Side-chain replacements in a minibinder against an N-acetylmuramoyl-L-alanine amidase

The target is an N-acetylmuramoyl-L-alanine amidase from Rhodobacterales.

Target sequence: MAPSGYRHPDAIWRASPNINDRRHGGGPDMVIVHHTAMASAEAALDRLCDTDPPEGLPPVSCHYLISETGGLWQMVDEKDRAWHAGLGAWGDVKEVNSRSVGIELANTACHPYPEPQMAVLEDLLSGILSRWSIPPERVIGHSDMAPHRKSDPGARFDWRRLAWRGLAIWPEAGTHEGEDEAGFAANLERIGYRAPEVADAQALLLWAFRLRFRPWAAEERGALDAEDCRIAADIARRYPAKNGGSAAG

Starting binder sequence: MEEVYKKVKEKFGRDDVEVKLYPVPKYNETYLIVKKGGRTLAIQLNEMELHILNGAISEVEKMVKEFLESQ

A model of the two together, with the target as the first chain:
């Protein structure tokens, strides 16, 4: 299906030239949530639209930016490829920019995401998921697809709030099933995590998993425990990547 | 970030390879910059600090090695 363009009627349009065609020739089937780690929305917009950053730094872009006061900008049409994800993977998707819509939350990550920012995000996500038939399990953080180099949107991002509206996923309460490292790794793979080729890949995956599903435990850096295993099993059972083909999702 | 810079400079620095830290205060970014023969590799470090210190340094070193070998 050829992708149809979309310009959000309530967004301030600020075109980024840092775009190209999606490499798979279709529309997005994922959403990636980022934070800017910058003090102002204006600095973030400047960076995301800068075609010639100094010292040969790479140009970047993103589809949307949301400020802490609920301001909404769109820089890239939803049909076009923005340059926001970088190297990583999710399920069988290795070229994440082409498959995704990127949303930047202008937030330093040193405090929770304010209500106006989250409210705009929820309405924006609702529209994106409906337009592209994206299921809530394909709304992920940058850290989920790139655990070796990114931590956004971080432990202070309220995934449970999004799940309440069907805009993301959250584990159900349950009993512990005991510790099982091999089972945990298998379940993370079923969910969509892919191990980076680094010495401590399993520790990085556990950290990324906790940022997403156990944010209160992410800073503890404790060894894998039964609660990690239970949560991974719950999410893998209810929201598996499609067998051999998360590309269909 | 200083630890990553020091390790990369010790391992890969030589007459034809420039390694430096480059802060960009306007964007609250800090990069590890590796230059060879007019080519530039830029790796953003400020959101990776914890991961880099705990073992992601080998991924940065792999990226630098591949860049230097790709000619």
């Amino acid at each position: 299906m050829a992708p149809s363009g979309y310009r959000h009627p309530d967004a301030i349009w600020r075109a980024s030239p840092n775009i190209n065609d999606r490499r798979h020739g279709g529309g997005p089937d994922m959403v990636i949530v980022h934070h800017t780690a910058m003090a102002s929305a204006e600095a973030a917009l400047d960076r995301l639209c800068d075609t010639d950053p100094p010292e040969g730094l790479p140009p970047v872009s993103c589809h949307y930016l949301i400020s802490e006061t609920g301001g909404l900008w769109q820089m890239v049409d939803e049909k076009d490829r923005a340059w926001h994800a970088g190297l990583g993977a999710w399920g069988d998707v290795k070229e994440v920019n082409s498959r995704s819509v990127g949303i930047e939350l202008a937030n330093t990550a040193c405090h929770p995401y304010p209500e106006p920012q989250m409210a705009v995000l929820e309405d924006l996500l609702s529209g994106i998921l409906s337009r592209w038939s994206i299921p809530p399990e394909r709304v992920i953080g940058h850290s989920d697809m790139a655990p070796h180099r990114k931590s956004d949107p971080g432990a202070r991002f309220d995934w449970r709030r999004l799940a309440w509206r069907g805009l993301a996923i959250w584990p159900e309460a349950g009993t512990h099933e005991g510790e099982d490292e091999a089972g945990f790794a298998a379940n993370l793979e079923r969910i969509g995590y892919r191990a980076p080729e680094v010495a401590d890949a399993q520790a990085l995956l556990l950290w990324a998993f906790r940022l997403r599903f156990r944010p209160w435990a992410a800073e503890e850096r404790g060894a894998l425990d039964a609660e990690d295993c239970r949560i991974a099993a719950d999410i893998a059972r209810r929201y598996p990547a499609k067998n051999g083909g998360s590309a269909a999702g | 970030m200083e630890e990553v810079y020091k390790k990369v400079k010790e391992k890969f620095g030589r007459d034809d390879v420039e390694v430096k830290l480059y802060p960009v205060p306007k964007y609250n970014e800090t990069y590890l910059i590796v230059k060879k023969g007019g080519r530039t590799l830029a790796i953003q470090l400020n959101e990776m600090e914890l991961h880099i210190l705990n073992g992601a340094i080998s991924e940065v070193e792999k990226m630098v090695k591949e860049f230097l070998e790709s000619q």

All structures and changes in binding described here are computed predictions, not laboratory measurements.

The first variant carries the binder replacement Met48Leu, and its predicted hold on the target is neither tighter nor looser. Met48, in a binder loop, lies against target Arg149, whereas the shorter, branched leucine only grazes it. New packing of binder Glu47 on target Lys150 and binder Ile52 on target Leu204 may compensate. The starting design remains the current lead.

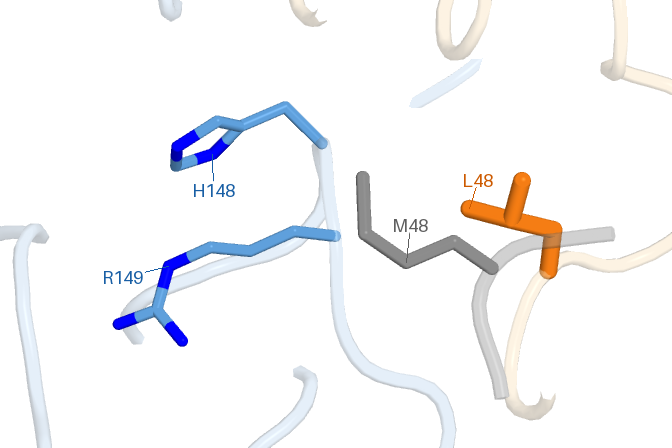
Met48Leu beside target His148 and Arg149, with the old side chain in gray, the new one in orange and target residues in blue. Dashes in these pictures mark polar contacts in a single prediction; the description keeps to bonds found in a majority of the models.

Consider next Asn54Trp, in the binder's second helix, which does not change predicted binding. Asparagine only brushes target Asp200, while tryptophan reaches target Trp207 and Arg221. The added contact brings no evident benefit, and the replacement is not kept.

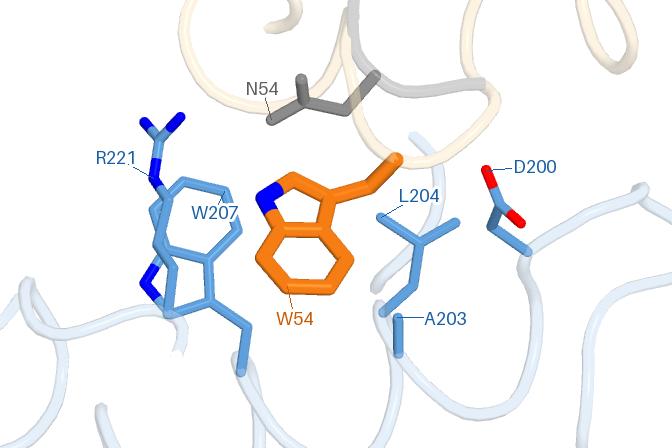
Asn54Trp with target Asp200, Trp207 and Arg221.

The His51Ser replacement is neutral with respect to predicted affinity. In the binder loop, histidine rests on target Trp207 and hydrogen-bonds to it; serine bonds to target Arg221 instead. One polar contact apparently stands in for another, and the current lead keeps His51.

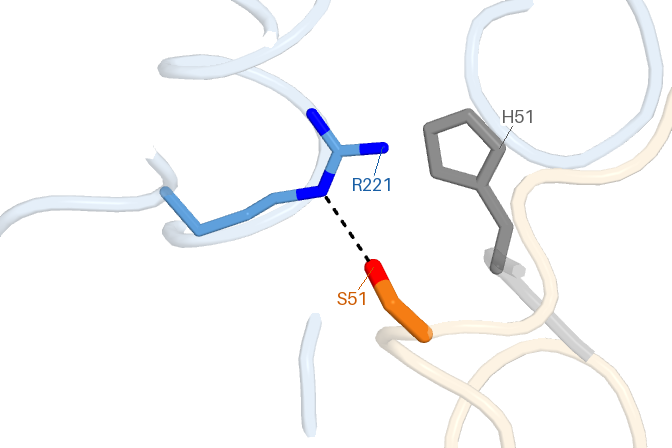
His51Ser near target Arg221, with the old binder superimposed on the new pose.

Once Tyr31Phe, Met48Glu and Ser58Met are made together, the modelled interaction is undermined. In the current lead, Tyr31 on the second strand hydrogen-bonds to target Arg47 and leans on target Leu57, Met48 meets target Arg149, and Ser58 in the second helix grazes target Ala199. The variant cannot be placed reliably on the target, so its contacts are unknown. Losing a hydroxyl or putting a charge at a packing position could be costly, but no single replacement can be blamed, and none is kept.

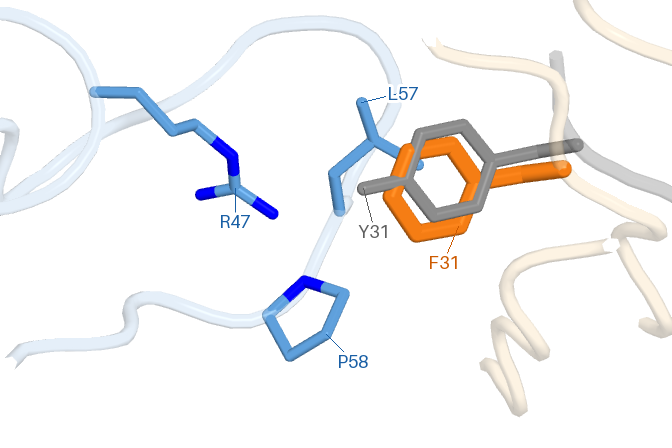
Tyr31Phe with target Arg47, Leu57 and Pro58.

When Ser58Gly is modelled, the stability of the complex is essentially unaffected. Glycine gives up serine's faint contact with target Ala199, while binder Met48 gains packing against target Ser151 and Trp207, and binder Glu49 against target His148. The serine side chain seems to contribute little in this setting, and the current lead stands.

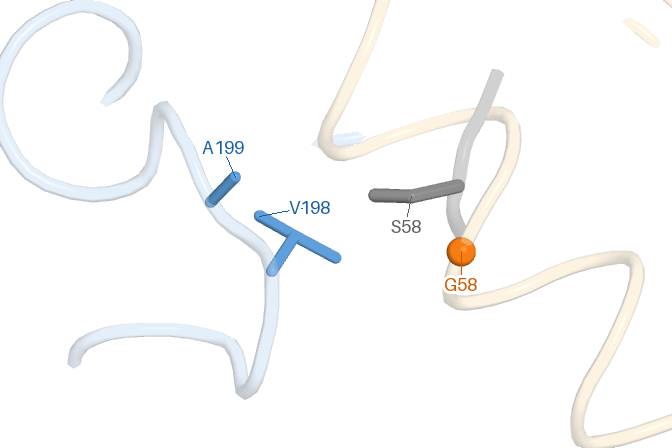
Ser58Gly beside target Val198 and Ala199.

For Tyr31Trp, Glu47Trp and Gly55Ala together, predicted binding is higher. Binder Trp31 loses the hydrogen bond to target Arg47 but spreads its larger ring over target Leu57 and Pro58. In the binder loop, Glu47 has a salt bridge to target Lys150 but also lies near the like charge of target Asp152; Trp47 has neither, and finds no consistent partner. In the second helix, Ala55 rests on target Leu204, where glycine only skims target Asp200. Better nonpolar packing, relief of repulsion and a steadier helix are all plausible, though their shares cannot be separated. This variant becomes the current lead.

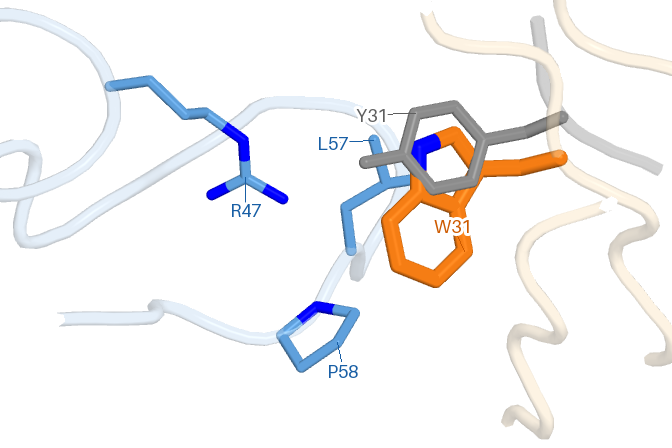
Tyr31Trp with target Arg47, Leu57 and Pro58.

The next variant combines Tyr22Met, Tyr27Ala and Ala55Trp, and its predicted hold is far looser. In the current lead, Tyr22 on the first strand covers target Pro54, Glu55 and Leu57, the loop residue Tyr27 covers target Met38, Ala43 and Arg47, and Ala55 sits against target Leu204. No dependable arrangement emerges for the new complex. Removing the rings may cost packing, and tryptophan may be too bulky for alanine's place, but these remain inferences. The variant is discarded.

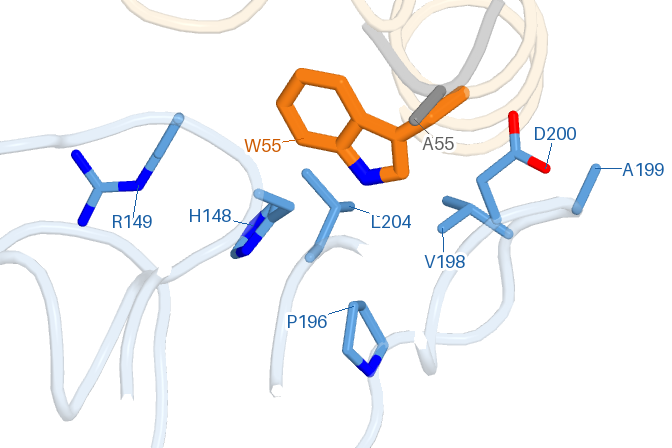
Ala55Trp among target His148, Arg149, Val198, Ala199 and Leu204.

Turning to Ile52Phe, this loop replacement helps predicted binding. Isoleucine contacts target Leu204, while phenylalanine extends across Ala203, Leu204 and Trp207 on a target helix. Binder Lys26 also gains contact with target Ala43, and binder Ala55 with target Ala199. The gain belongs to this one replacement, probably because a broad ring covers the nonpolar helix face more fully. Phe52 is carried forward.

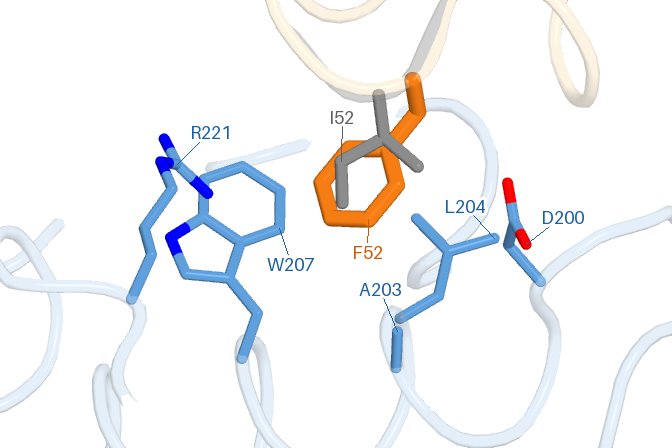
Ile52Phe with target Ala203, Leu204, Trp207 and Arg221.

The Glu59Tyr replacement, in the second helix, enhances predicted affinity. Glutamate lies against target Val198; tyrosine keeps that contact and adds target His148 and Arg149. An aromatic ring plausibly suits both the nonpolar valine and the flat histidine and arginine groups. Nearby, binder Phe52, Ala55 and Ser58 gain packing on target Arg221, Leu204 and Val198, respectively, although contacts with target Ala43 lapse, as does that between binder Ala55 and target Ala199. Tyr59 joins the current lead.

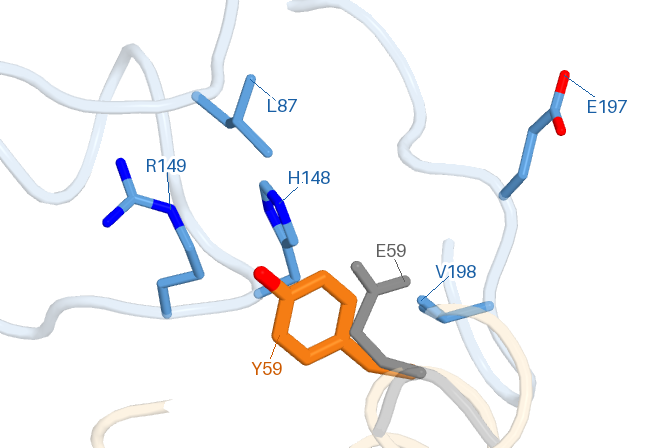
Glu59Tyr with target His148, Arg149 and Val198.

Once Tyr27Ala, Ser58Lys and Lys62Glu are made, the modelled interaction is severely undermined. Binder Ala27 retains target Met38 but no longer reaches target Arg47. Binder Ser58 lies against target Val198 and Ala199 and hydrogen-bonds to the latter's backbone, whereas Lys58 scarcely meets Ala199. Further along the second helix, Glu62 forfeits lysine's salt bridge to target Glu197 and may repel it. Binder Ala55 and Tyr59 also lose target Leu204 and Arg149, respectively. The losses cannot be assigned to one replacement, and the current lead is retained.

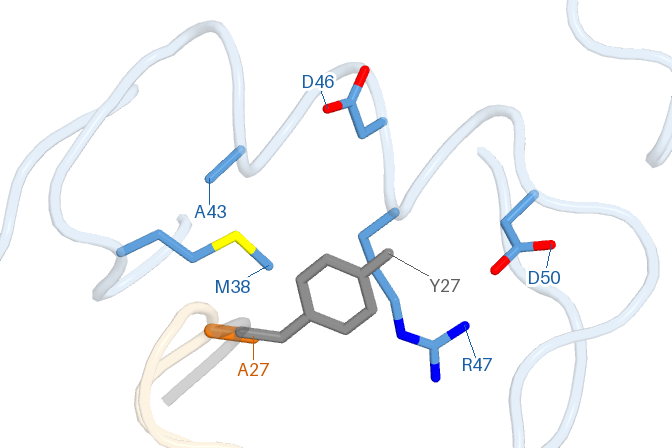
Tyr27Ala with target Met38, Asp46, Arg47 and Asp50.

When His51Tyr is modelled, the complex is about as stable as before. Both binder residues lie against target Arg221 and hydrogen-bond with it, though with tyrosine the bond involves backbone. Binder Phe52 loses its own contact with that arginine. The similar interactions may explain the similar outcome, and His51 stays.

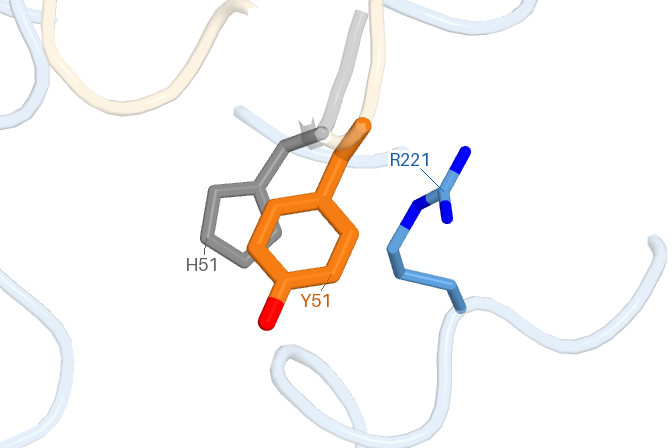
His51Tyr beside target Arg221.

For Trp47Phe, predicted binding is steady. Tryptophan only brushes target Arg149 and Lys150, while phenylalanine settles against Arg149 and binder Gln44 gains a hydrogen bond to target Lys150. Ring size appears to matter little here, and the current lead keeps Trp47.

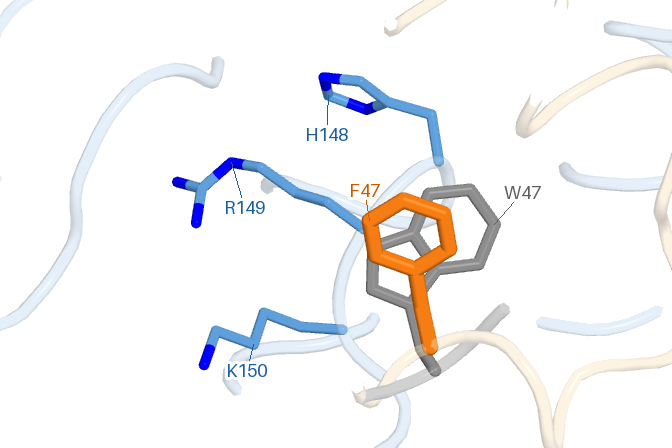
Trp47Phe with target His148, Arg149 and Lys150.

Another variant combines Val24Leu, Trp47Tyr and Phe52Met, and its predicted hold is neither tighter nor looser. On the first strand, Leu24 meets target Pro54, where valine grazes target Leu57. Binder Tyr47 trades tryptophan's faint contacts for packing on target Ser151. Binder Met52 keeps target Leu204 and Trp207 but gives up Ala203 and Arg221, and binder His51 loses its bond to that arginine. Methionine may be an adequate nonpolar substitute, or gains and losses may cancel. None of the three is adopted.

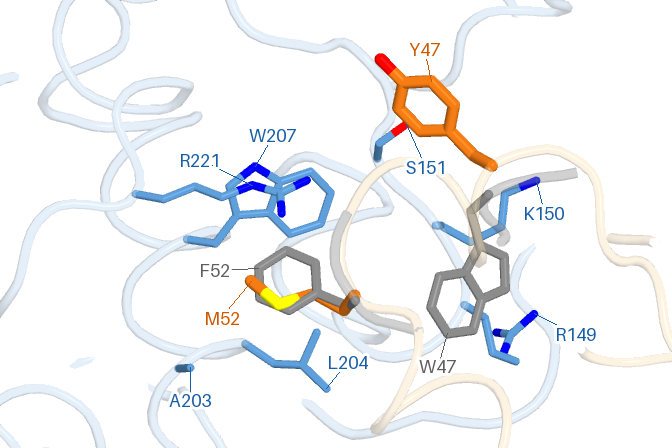
Trp47Tyr and Phe52Met with target Arg149, Ser151, Leu204 and Trp207.

Consider now Tyr27Val, Ala55Val and Tyr59His, which together hurt predicted binding greatly. Binder Val27 still meets target Met38 and Arg47, and binder Val55 reaches target His148 and Val198 as well as Leu204. Binder His59 keeps target His148 but loses Arg149 and Val198, and a salt bridge from binder Lys26 to target Asp46 disappears. Valine at 55 may intrude on surface that Tyr59 covers better, but the contacts do not fully explain so large a decline. The current lead is unchanged.

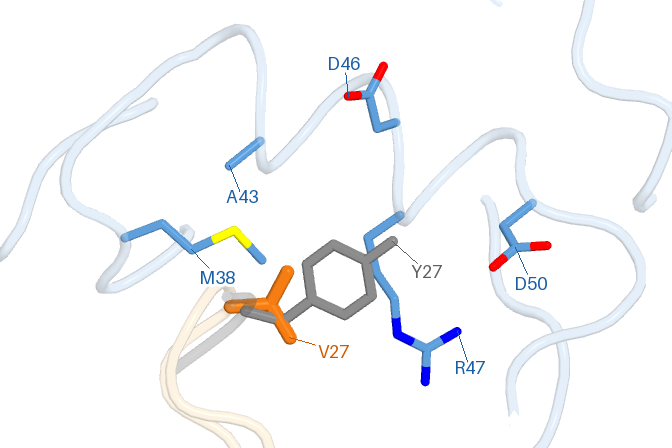
Tyr27Val with target Met38, Asp46, Arg47 and Asp50.

The Glu49Pro replacement enhances predicted affinity. Glutamate at this loop position has no lasting partner, whereas proline nestles against target His148, Arg149, Leu204 and Trp207. Its compact ring probably fills the space between the target's loop and helix, and may also stiffen the binder loop. Binder Tyr27 gains packing on target Asp46 and a hydrogen bond to target Asp50, and binder Trp47 reaches target Ala37. Target Arg221 loses its bond to binder His51 and its contact with binder Phe52. Pro49 enters the current lead.

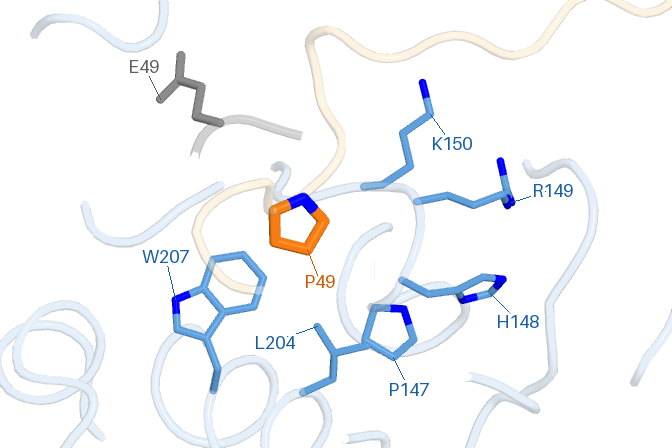
Glu49Pro with target His148, Arg149, Leu204 and Trp207, the old binder superimposed on the new pose.

Once Tyr22Ala is made, the modelled interaction is about as strong as in the current lead. Alanine keeps target Glu55 but loses target Pro54 and Leu57, and binder Lys35 loses its salt bridge to that glutamate. Binder Val24 takes up both vacated residues, and binder Tyr27 also meets target Pro54, which may explain the tolerance. The replacement is not kept.

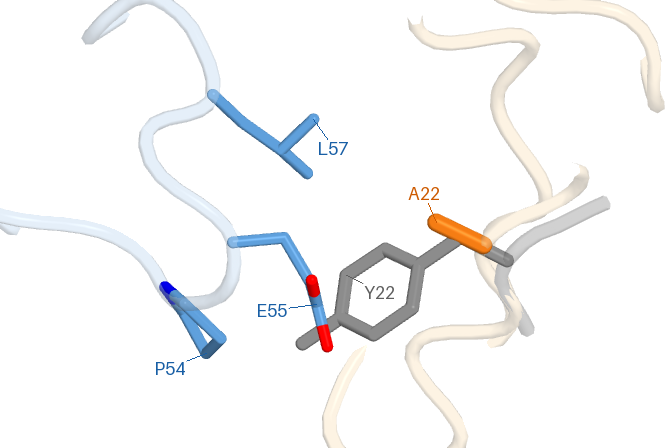
Tyr22Ala with target Pro54, Glu55 and Leu57.

The best design overall carries Tyr31Trp, Glu47Trp, Glu49Pro, Ile52Phe, Gly55Ala and Glu59Tyr. It is predicted to bind far better than the starting design, and its interface is modelled with confidence.

Final binder sequence: MEEVYKKVKEKFGRDDVEVKLYPVPKYNETWLIVKKGGRTLAIQLNWMPLHFLNAAISYVEKMVKEFLESQ

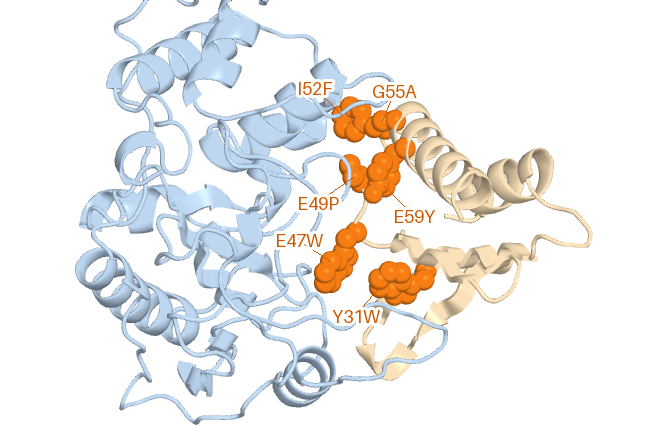
The whole final complex, with the target in pale blue, the binder in pale orange and side chains that differ from the start as orange spheres.

The predictions favor a binder that covers the target surface formed by His148, Arg149, Val198, Ala203, Leu204 and Trp207 with well-fitted nonpolar and aromatic side chains. The clearest evidence is for proline at binder position 49, phenylalanine at 52 and tyrosine at 59, each beneficial as a single replacement. Binder Trp31, over target Leu57 and Pro58, is supported only jointly with Ala55 and Trp47, and other aromatic residues are tolerated at 47. Polar contacts complete the modelled interface: binder Lys20 and Lys35 pair with target Glu55, binder Glu29 pairs with target Arg47, binder Tyr27 bonds to target Asp50, and binder Asn28 and Ser58 bond to the target backbone at Ala37 and Ala199, respectively.

Binder positions 22, 48, 51, 54 and 58 tolerate the single replacements tried, and added contact alone does not ensure a predicted gain. The predictions favor keeping binder Tyr27 and a small residue at 55, since every variant that removes that ring or goes beyond alanine at 55 fares far worse, although always alongside other replacements. With the same caution, they argue against glutamate at 48 or 62, long side chains at 58 and histidine in place of Tyr59.